The target, a UbiC transcription regulator-associated domain-containing protein from unclassified Caudoviricetes (possibly just one domain of it): MPTIIYSELLKKAVRSQIMIEIPEPVITDLKIEKIGITKDNIILARYSYYDEQNNYYSKTYKVGEITNE

The starting design, a 92-residue minibinder: MPKKPLTPDELFDRYSSIQFDLDEEKGEIKVTMPKGKRKQVRAFNRQMAKILKKRLEKAEKKKKKKKEKELEELAELFAENFEPFIFYKTLP

Folding the sequences together gives this model.
């Protein structure tokens, strides 16, 4: 089972949602650190980046929810 | 009884039962989950595929990027039969 392909698909999906919510070009090299799923089917992603002054930020974003559709 | 809703950080730290740790340098992923959560992971995979497919449909309307078509092909594979490499761990 190709773990690398799965990892890349997850990152692309999460980035596509984050980029809807965050104005470009504030984040040029956003790193997806972790993805979590709660018992209530909430999908969360922890991401990090450096701004132009090289300050480090780490934030958690609600990517979405798992639905039964 | 209703307190202010939990922040995303609080939800993640306190209530995540399944976690994916992504290694950007290696392009690898480590999955930590309790036993019996395979159905939830499969539902998660379907949800992520929906998100990705929606983005690809918008890109197709513009008819511009080969990378977006490659992503569509991978999303279909992802939705059908793709299971991650999983490390089992008992969570509290």
């Amino acid at each position: 089972m190709p773990t690398i392909i799965y990892s890349e698909l997850l990152k692309k999906a999460v980035r596509s949602q984050i980029m809807i919510e965050i104005p470009e070009p504030v984040i040029t090299d956003l790193k997806i650190e972790k993805i979590g799923i709660t018992k209530d089917n909430i999908i969360l992603a922890r991401y990090s980046y450096y701004d132009e002054q090289n300050n480090y930020y780490s934030k958690t974003y609600k990517v979405g929810e798992i639905t039964n559709e | 009884m209703p307190k202010k809703p939990l922040t995303p950080d609080e939800l993640f730290d306190r209530y995540s039962s399944i976690q994916f740790d992504l290694d950007e340098e290696k392009g690898e992923i480590k999955v930590t989950m309790p036993k019996g959560k395979r159905k939830q992971v499969r539902a998660f995979n379907r949800q992520m595929a929906k998100i990705l497919k929606k983005r690809l449909e918008k890109a197709e309307k513009k008819k511009k990027k080969k990378k977006e078509k490659e992503l569509e092909e991978l999303a279909e594979l992802f939705a059908e039969n793709f299971e991650p490499f999983i490390f089992y761990k008992t969570l509290p």

The site combined a helical face, from target Tyr6 to Glu21, with a neighbouring sheet. The binder's first strand paired with the sheet edge at target Glu33, Ile35 and Ile37. Its first helix lay over target Leu44, Arg46 and Thr60, and its second ran past target Ile66, Leu10 and Ala13. Structures and effects alike were computed, not measured, with each effect based on scoring a predicted interface. Every edit was to the binder, and each variant was built on and compared with the best design so far, called the reference.

The first variant paired L6Y with Q47S. Binder Leu6 had no lasting target contact, while Gln47 lay against target Ile43, Glu65 and Ile66 and hydrogen-bonded to Thr67. The pair was expected to hurt. No reliable pose emerged, but serine may have been too short to replace glutamine.

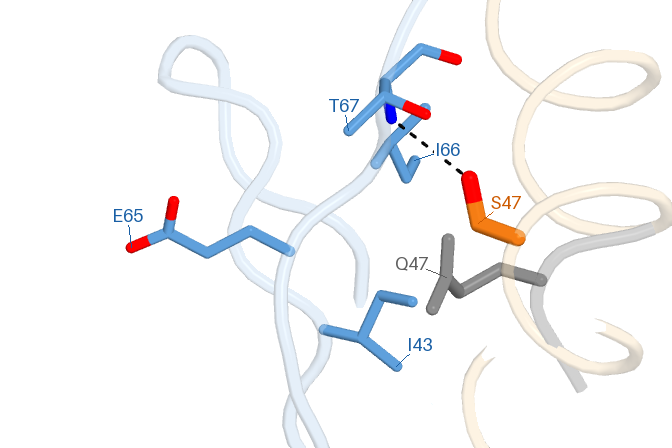
Q47S beside target Ile43, Glu65, Ile66 and Thr67, with the old side chain gray, the new one orange and target residues blue. Here and below, any dashes link polar atoms that lie close in one sampled model; only those that persist from model to model count as bonds in the text.

Next came L22Q, L52A and A75K. Binder Leu22, in the pairing strand, touched target Lys11, Lys34 and Ile35; binder Leu52 met target Lys12 and Ala13; and Ala75 had no regular partner. These edits were expected to hurt badly, and the binder could not be placed with confidence. Losing hydrophobic packing from both leucines was a plausible cause.

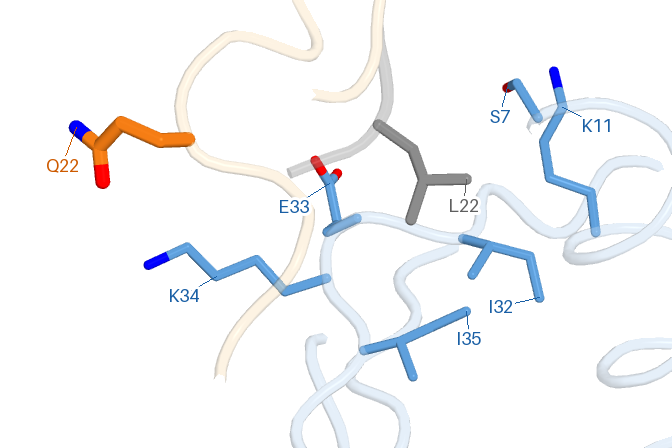
L22Q, laid onto the earlier pose, near target Lys11, Glu33, Lys34 and Ile35.

F12H and E24P followed. Binder Phe12 covered target Lys34 through Gly36, Leu44, Arg46 and Thr60, while binder Glu24 formed salt bridges with target Lys11 and Arg15. The expected harm was large, and the pose uncertain. Histidine's polarity or proline's restriction of the loop could have been responsible.

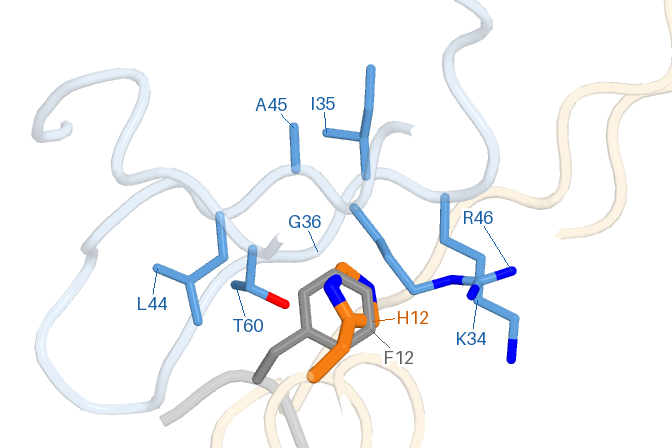
F12H among target Lys34, Gly36, Leu44, Arg46 and Thr60.

F20Y came with E83T. Binder Phe20 rested on target Tyr6, Ile35 and Ile37, whereas Glu83 made no consistent contact. This variant was expected to hurt severely. Without a dependable pose, one could only suspect that the added hydroxyl suited the hydrophobic patch poorly.

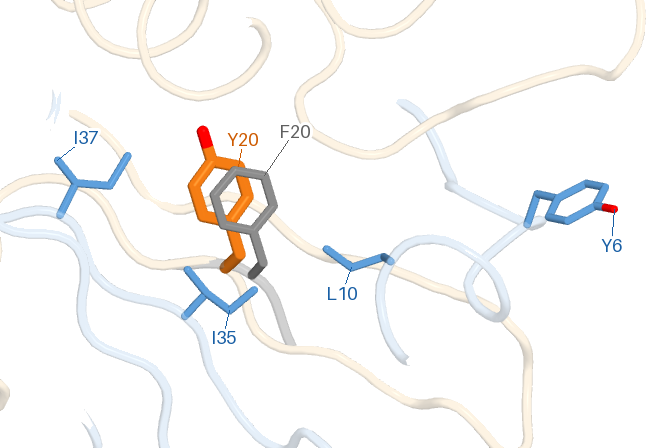
F20Y with target Tyr6, Leu10, Ile35 and Ile37.

Another variant combined Q19T, R55N and L71F. Binder Gln19 grazed the target's edge strand, binder Arg55 leaned on target Ser16 and Ile20, and Leu71 had no stable contact. The set was expected to help, and all three edits entered the reference. Binder Asn55 hydrogen-bonded to target Ser16 and Gln17, while Thr19 stayed peripheral and Phe71 made no steady contact. A short amide plausibly suited that polar spot, though its effect was not isolated.

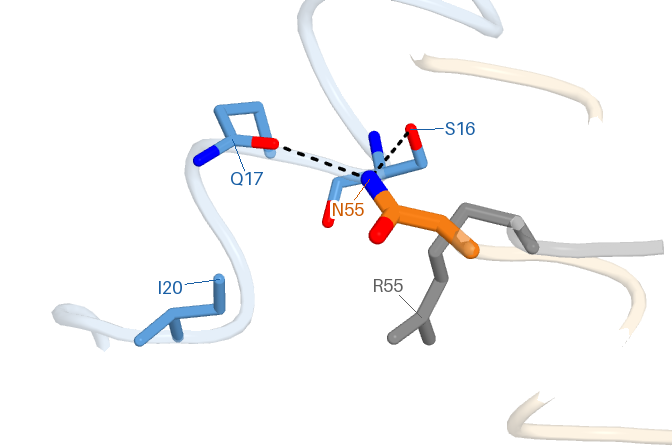
R55N beside target Ser16, Gln17 and Ile20.

D9F, F12I, L22N and Q40H were tried together. Besides the sheet packing of binder Phe12 and Leu22, they involved Asp9's salt bridge to target Arg46 and Gln40's hydrogen bonds to target Thr38 and Asn41. They were expected to hurt greatly. Binder Phe9 and Ile12 still touched the sheet, but Asn22 only brushed target Lys11, His40 disengaged, and the salt bridges to target Arg46 vanished. The damage probably had several sources.

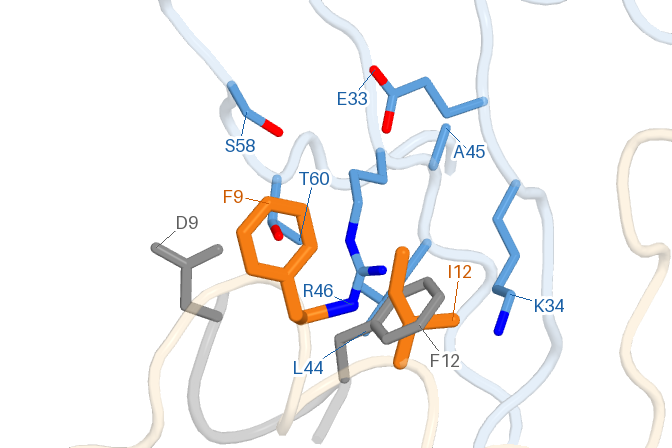
F12I and D9F near target Lys34, Leu44, Arg46, Ser58 and Thr60.

F20M and L52F changed the binder residues lying on target Tyr6, Ile35 and Ile37 and on Lys12 and Ala13, respectively. Substantial harm was expected. Binder Met20 kept its backbone bond and packing with target Ile35 but lost the other partners, and Phe52 touched only target Ala13. Methionine may have filled the space between helix and strand less well than a ring.

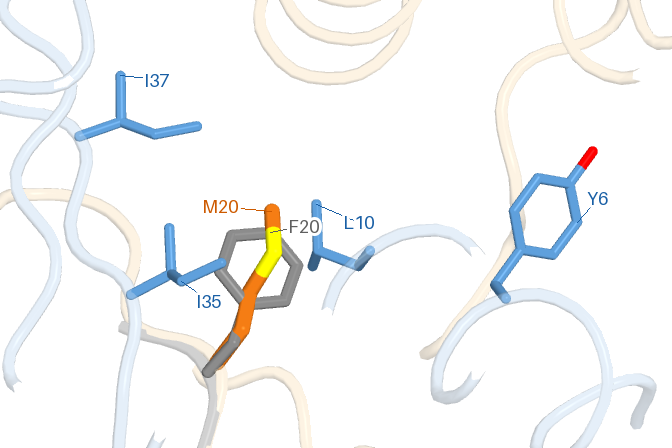
F20M with target Tyr6, Leu10, Ile35 and Ile37.

F12L and L22F exchanged residue types between binder position 12, on the sheet face, and position 22, then touching target Lys11, Ile32 and Ile35. The exchange was expected to help and was carried forward. Binder Leu12 retained target Lys34, Leu44, Arg46 and Thr60. Binder Phe22 kept the backbone bond to target Glu33 and extended to Ser7 and Leu10, suggesting that the larger ring better bridged the target's strand and helix.

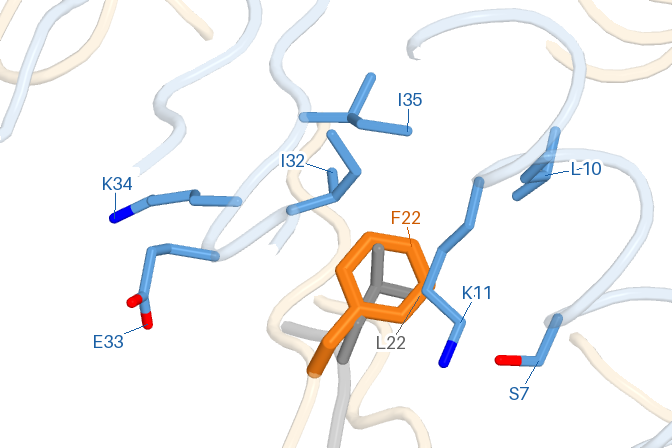
L22F among target Ser7, Leu10, Lys11, Ile32 and Ile35.

Then came F22Q, I29E, V41S and N55Y. Binder Phe22 spanned helix and strand, Ile29 and Val41 skimmed target Tyr6, and binder Asn55 bonded to target Ser16 and Gln17. The combination was expected to hurt heavily and gave no trustworthy pose. Making three hydrophobic positions polar might have disturbed both the interface and the binder's fold.

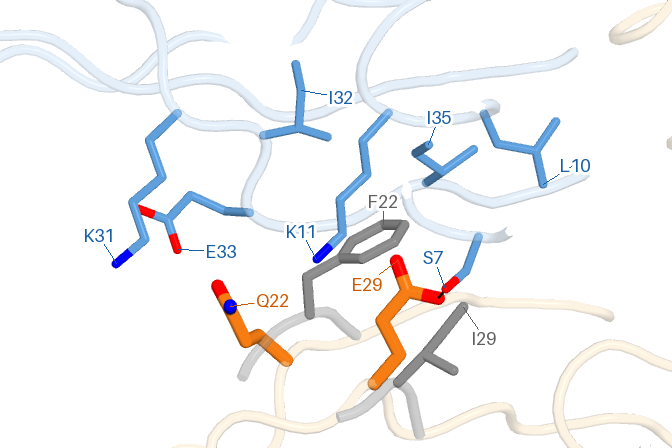
F22Q and I29E near target Ser7, Leu10, Lys11, Ile32 and Ile35.

P8T and F44W altered binder Pro8, on target Thr60, and binder Phe44, nestled among target Leu10, Ile35, Ile37, Ile43 and Ile66. Together they were expected to hurt. Binder Thr8 gained a hydrogen bond to the backbone of target Thr60, but Trp44 lost target Ile35. The bulkier indole perhaps fitted that cluster less neatly.

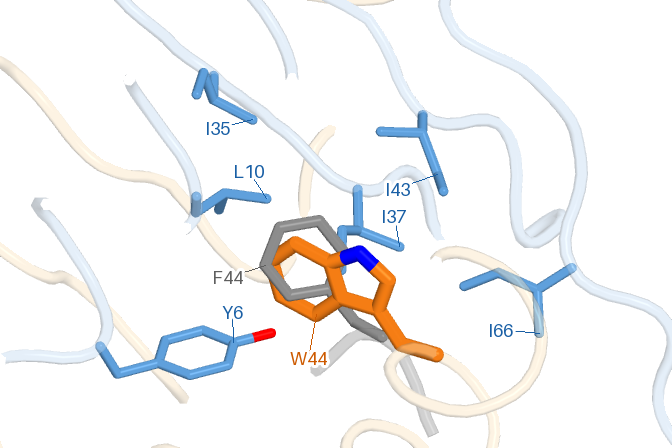
F44W among target Leu10, Ile35, Ile37, Ile43 and Ile66.

Y15W, I18M, F22Q and F78W formed the next variant. Binder Tyr15 grazed target Ile37 through Lys39, Ile18 paired with target Ile37, Phe22 bridged helix and strand, and Phe78 covered target Tyr6, Leu9 and Leu10. The edits were expected to hurt. The pose shifted, with binder Met18 and Trp78 keeping their partners and Trp15 engaging target Lys39. Binder Gln22 lost its backbone pairing and nearly all its packing, making it the likeliest cause.

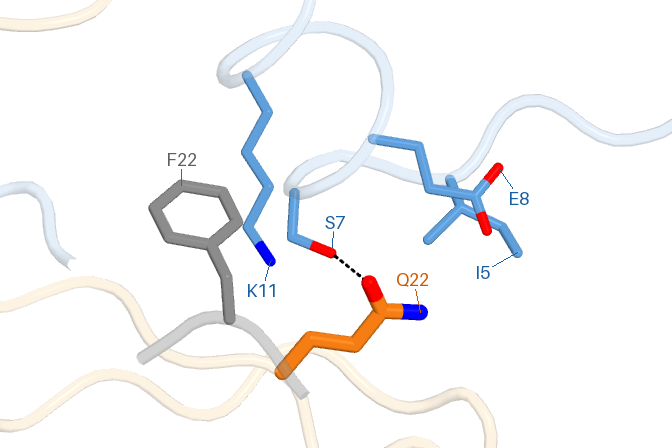
F22Q, with the old binder laid onto the new pose, near target Ile5, Ser7, Glu8 and Lys11.

L6Y returned alongside E24D, E68A and Y88F. Of the old binder residues, only Glu24 had a persistent contact, a salt bridge to target Lys11. Expected to help, this variant became the reference. Binder Asp24 kept the bridge and Phe88 settled against target Tyr6, while binder Tyr6 and Ala68 had no steady partners. The new aromatic contact may have contributed. The result also cast suspicion on Q47S, rather than L6Y, in the first variant.

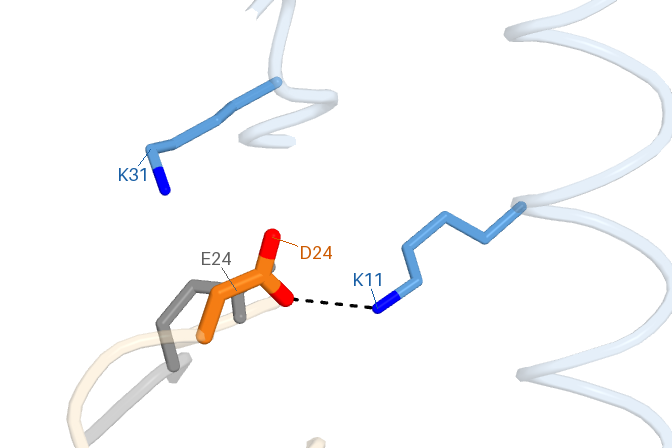
E24D beside target Lys11 and Lys31.

F20I, Q40R and Q47S came next. Binder Phe20 now touched target Tyr6, Leu10 and Ile35, Gln40 bonded to target Thr38 and Asn41, and Gln47 engaged target Glu65 through Thr67. The trio was expected to hurt. Binder Arg40 preserved its position's hydrogen bonds, but Ile20 kept only backbone pairing and Ser47 lost target Glu65. Either loss could have mattered.

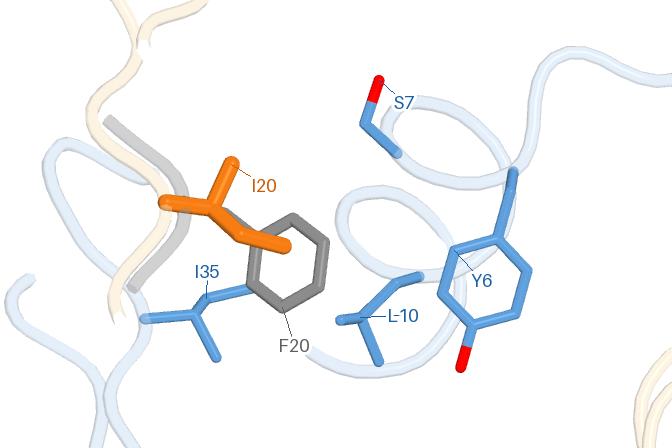
F20I with target Tyr6, Ser7, Leu10 and Ile35.

F20I and Q40R were then applied to the same reference contacts with binder Gln47 left intact. Harm was still expected, so it did not depend on Q47S. Binder Arg40 again held its bonds while Ile20 lost the ring's packing, pointing toward position 20.

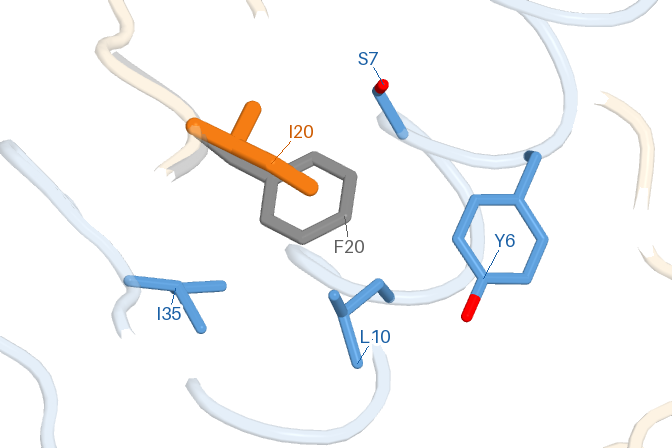
F20I near target Tyr6, Ser7, Leu10 and Ile35.

S17P, F20I and K89F changed that same ring, the uninvolved binder Lys89, and binder Ser17, which hydrogen-bonded to the backbone of target Ile37. This set was expected to hurt. Binder Ile20 again lacked packing, Phe89 found no partner, and Pro17 traded its hydrogen bonds for contact with target Thr38 and Lys39. Both strand edits were plausible causes.

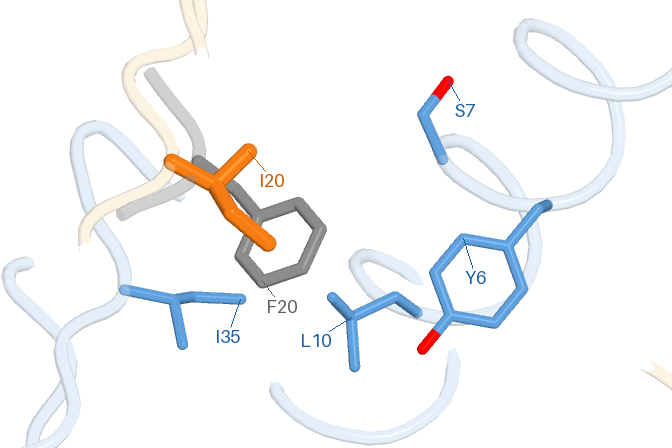
F20I beside target Tyr6, Ser7, Leu10 and Ile35.

L12F and S17T altered binder Leu12, on the sheet around target Leu44, and binder Ser17, paired with target Ile37. They were expected to hurt. Yet binder Phe12 touched more of the sheet, and Thr17 kept its bonds while reaching target Lys39. Binder Asp13 lost its salt bridge to target Lys34, but the contacts offered no clear explanation.

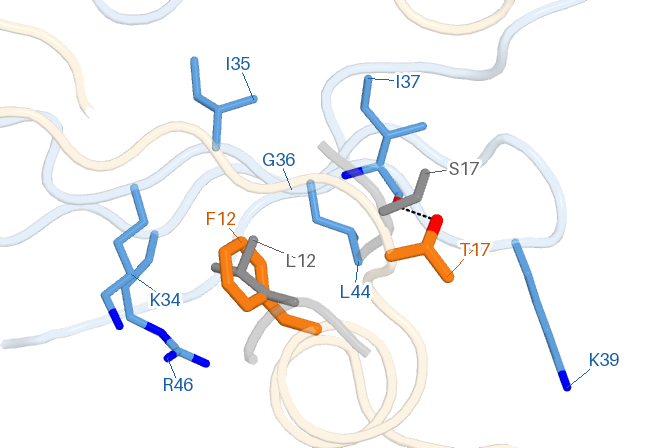
L12F and S17T near target Lys34, Ile37, Lys39, Leu44 and Arg46.

N45F, A49V, F88Y and P92Q followed. Binder Asn45 hydrogen-bonded to target Tyr6, which binder Phe88 also touched; Ala49 and Pro92 had no regular contacts. The group was expected to hurt. Binder Phe45 and Tyr88 merely brushed target Leu10 and Met1, respectively, and binder Phe20 also lost target Tyr6. Loosening the contacts around that tyrosine was the likely cost.

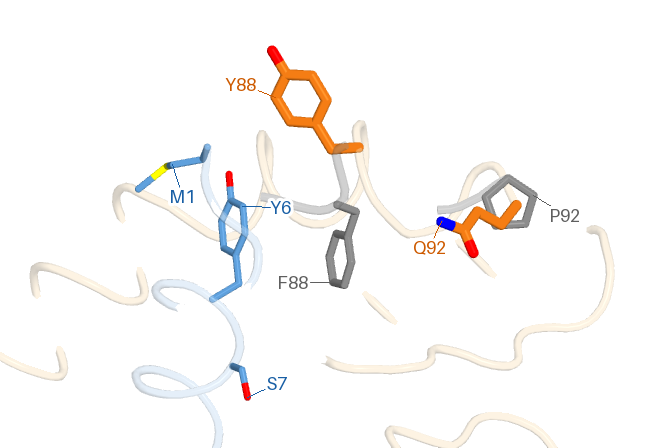
F88Y and P92Q with target Met1, Tyr6 and Ser7.

S17P and K89F were also tried as a pair, replacing the binder serine bonded to target Ile37 and the unengaged lysine. They were expected to hurt even with binder Phe20 intact. Binder Phe89 reached target Ser7, but Pro17 again lost the bonds to target Ile37. Lacking both an amide hydrogen and a hydroxyl, proline probably frayed the strand pairing.

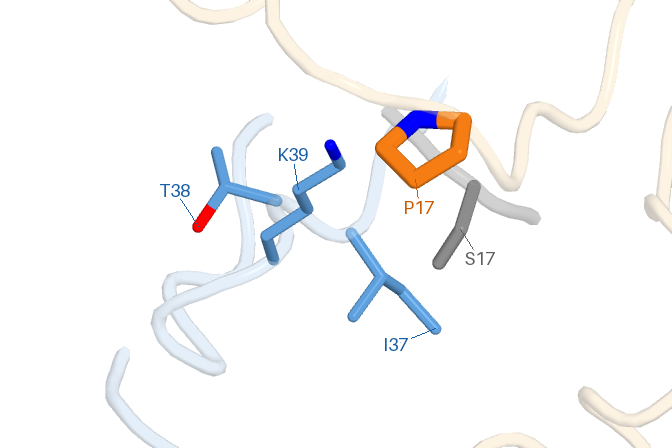
S17P beside target Ile37, Thr38 and Lys39.

A43V, K58I and E70K changed the binder's second and third helices. Ala43 had grazed target Ile66, Lys58 formed a salt bridge with target Glu21, and Glu70 formed one with target Lys12 while bonding to Ser16. The expected harm was large. Binder Val43 and Ile58 touched target Ile66 and Ile20, respectively, but both bridges disappeared and Lys70 disengaged, possibly repelled by target Lys12. The added packing apparently could not replace the charge pairs.

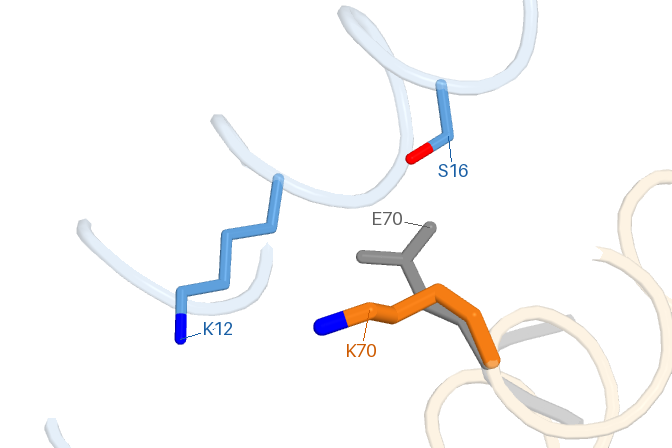
E70K near target Lys12 and Ser16.

The best design overall carried L6Y, F12L, Q19T, L22F, E24D, R55N, E68A, L71F and Y88F: MPKKPYTPDELLDRYSSITFDFDDEKGEIKVTMPKGKRKQVRAFNRQMAKILKKNLEKAEKKKKKKKAKEFEELAELFAENFEPFIFFKTLP

Together these edits were expected to help greatly relative to the start, and the predicted interface was confident. In this complex, binder Phe71 lay against target Ser16, Gln17 and Ile20, contacts it had lacked when introduced.

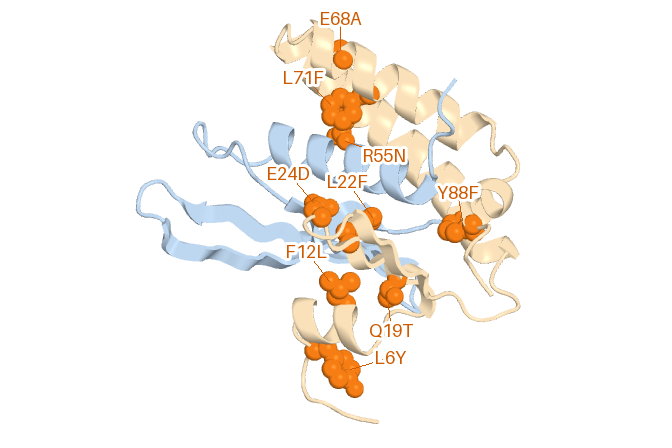
The whole final complex, with the target pale blue, the binder pale orange and side chains that differ from the start as orange spheres.

The predictions favored a binder strand paired along target Glu33 to Ile37, with serine at binder position 17 and phenylalanines at 20 and 22 reaching across to the target helix. They favored leucine at binder position 12 on the sheet, phenylalanine at 44 in the hydrophobic cluster, and binder Asn45, Phe78 and Phe88 around target Tyr6. At the polar margins, the preferred design had amides at binder positions 40, 47 and 55, acids at 9, 13, 24 and 70 facing the target's basic residues, and Lys58 opposite target Glu21. Because edits came in groups, these individual preferences remained inferences. The predictions disfavored variants with polar residues at 22, replacements for Phe20, proline in or beside the pairing strand, tryptophan at 44, or broken charge pairs.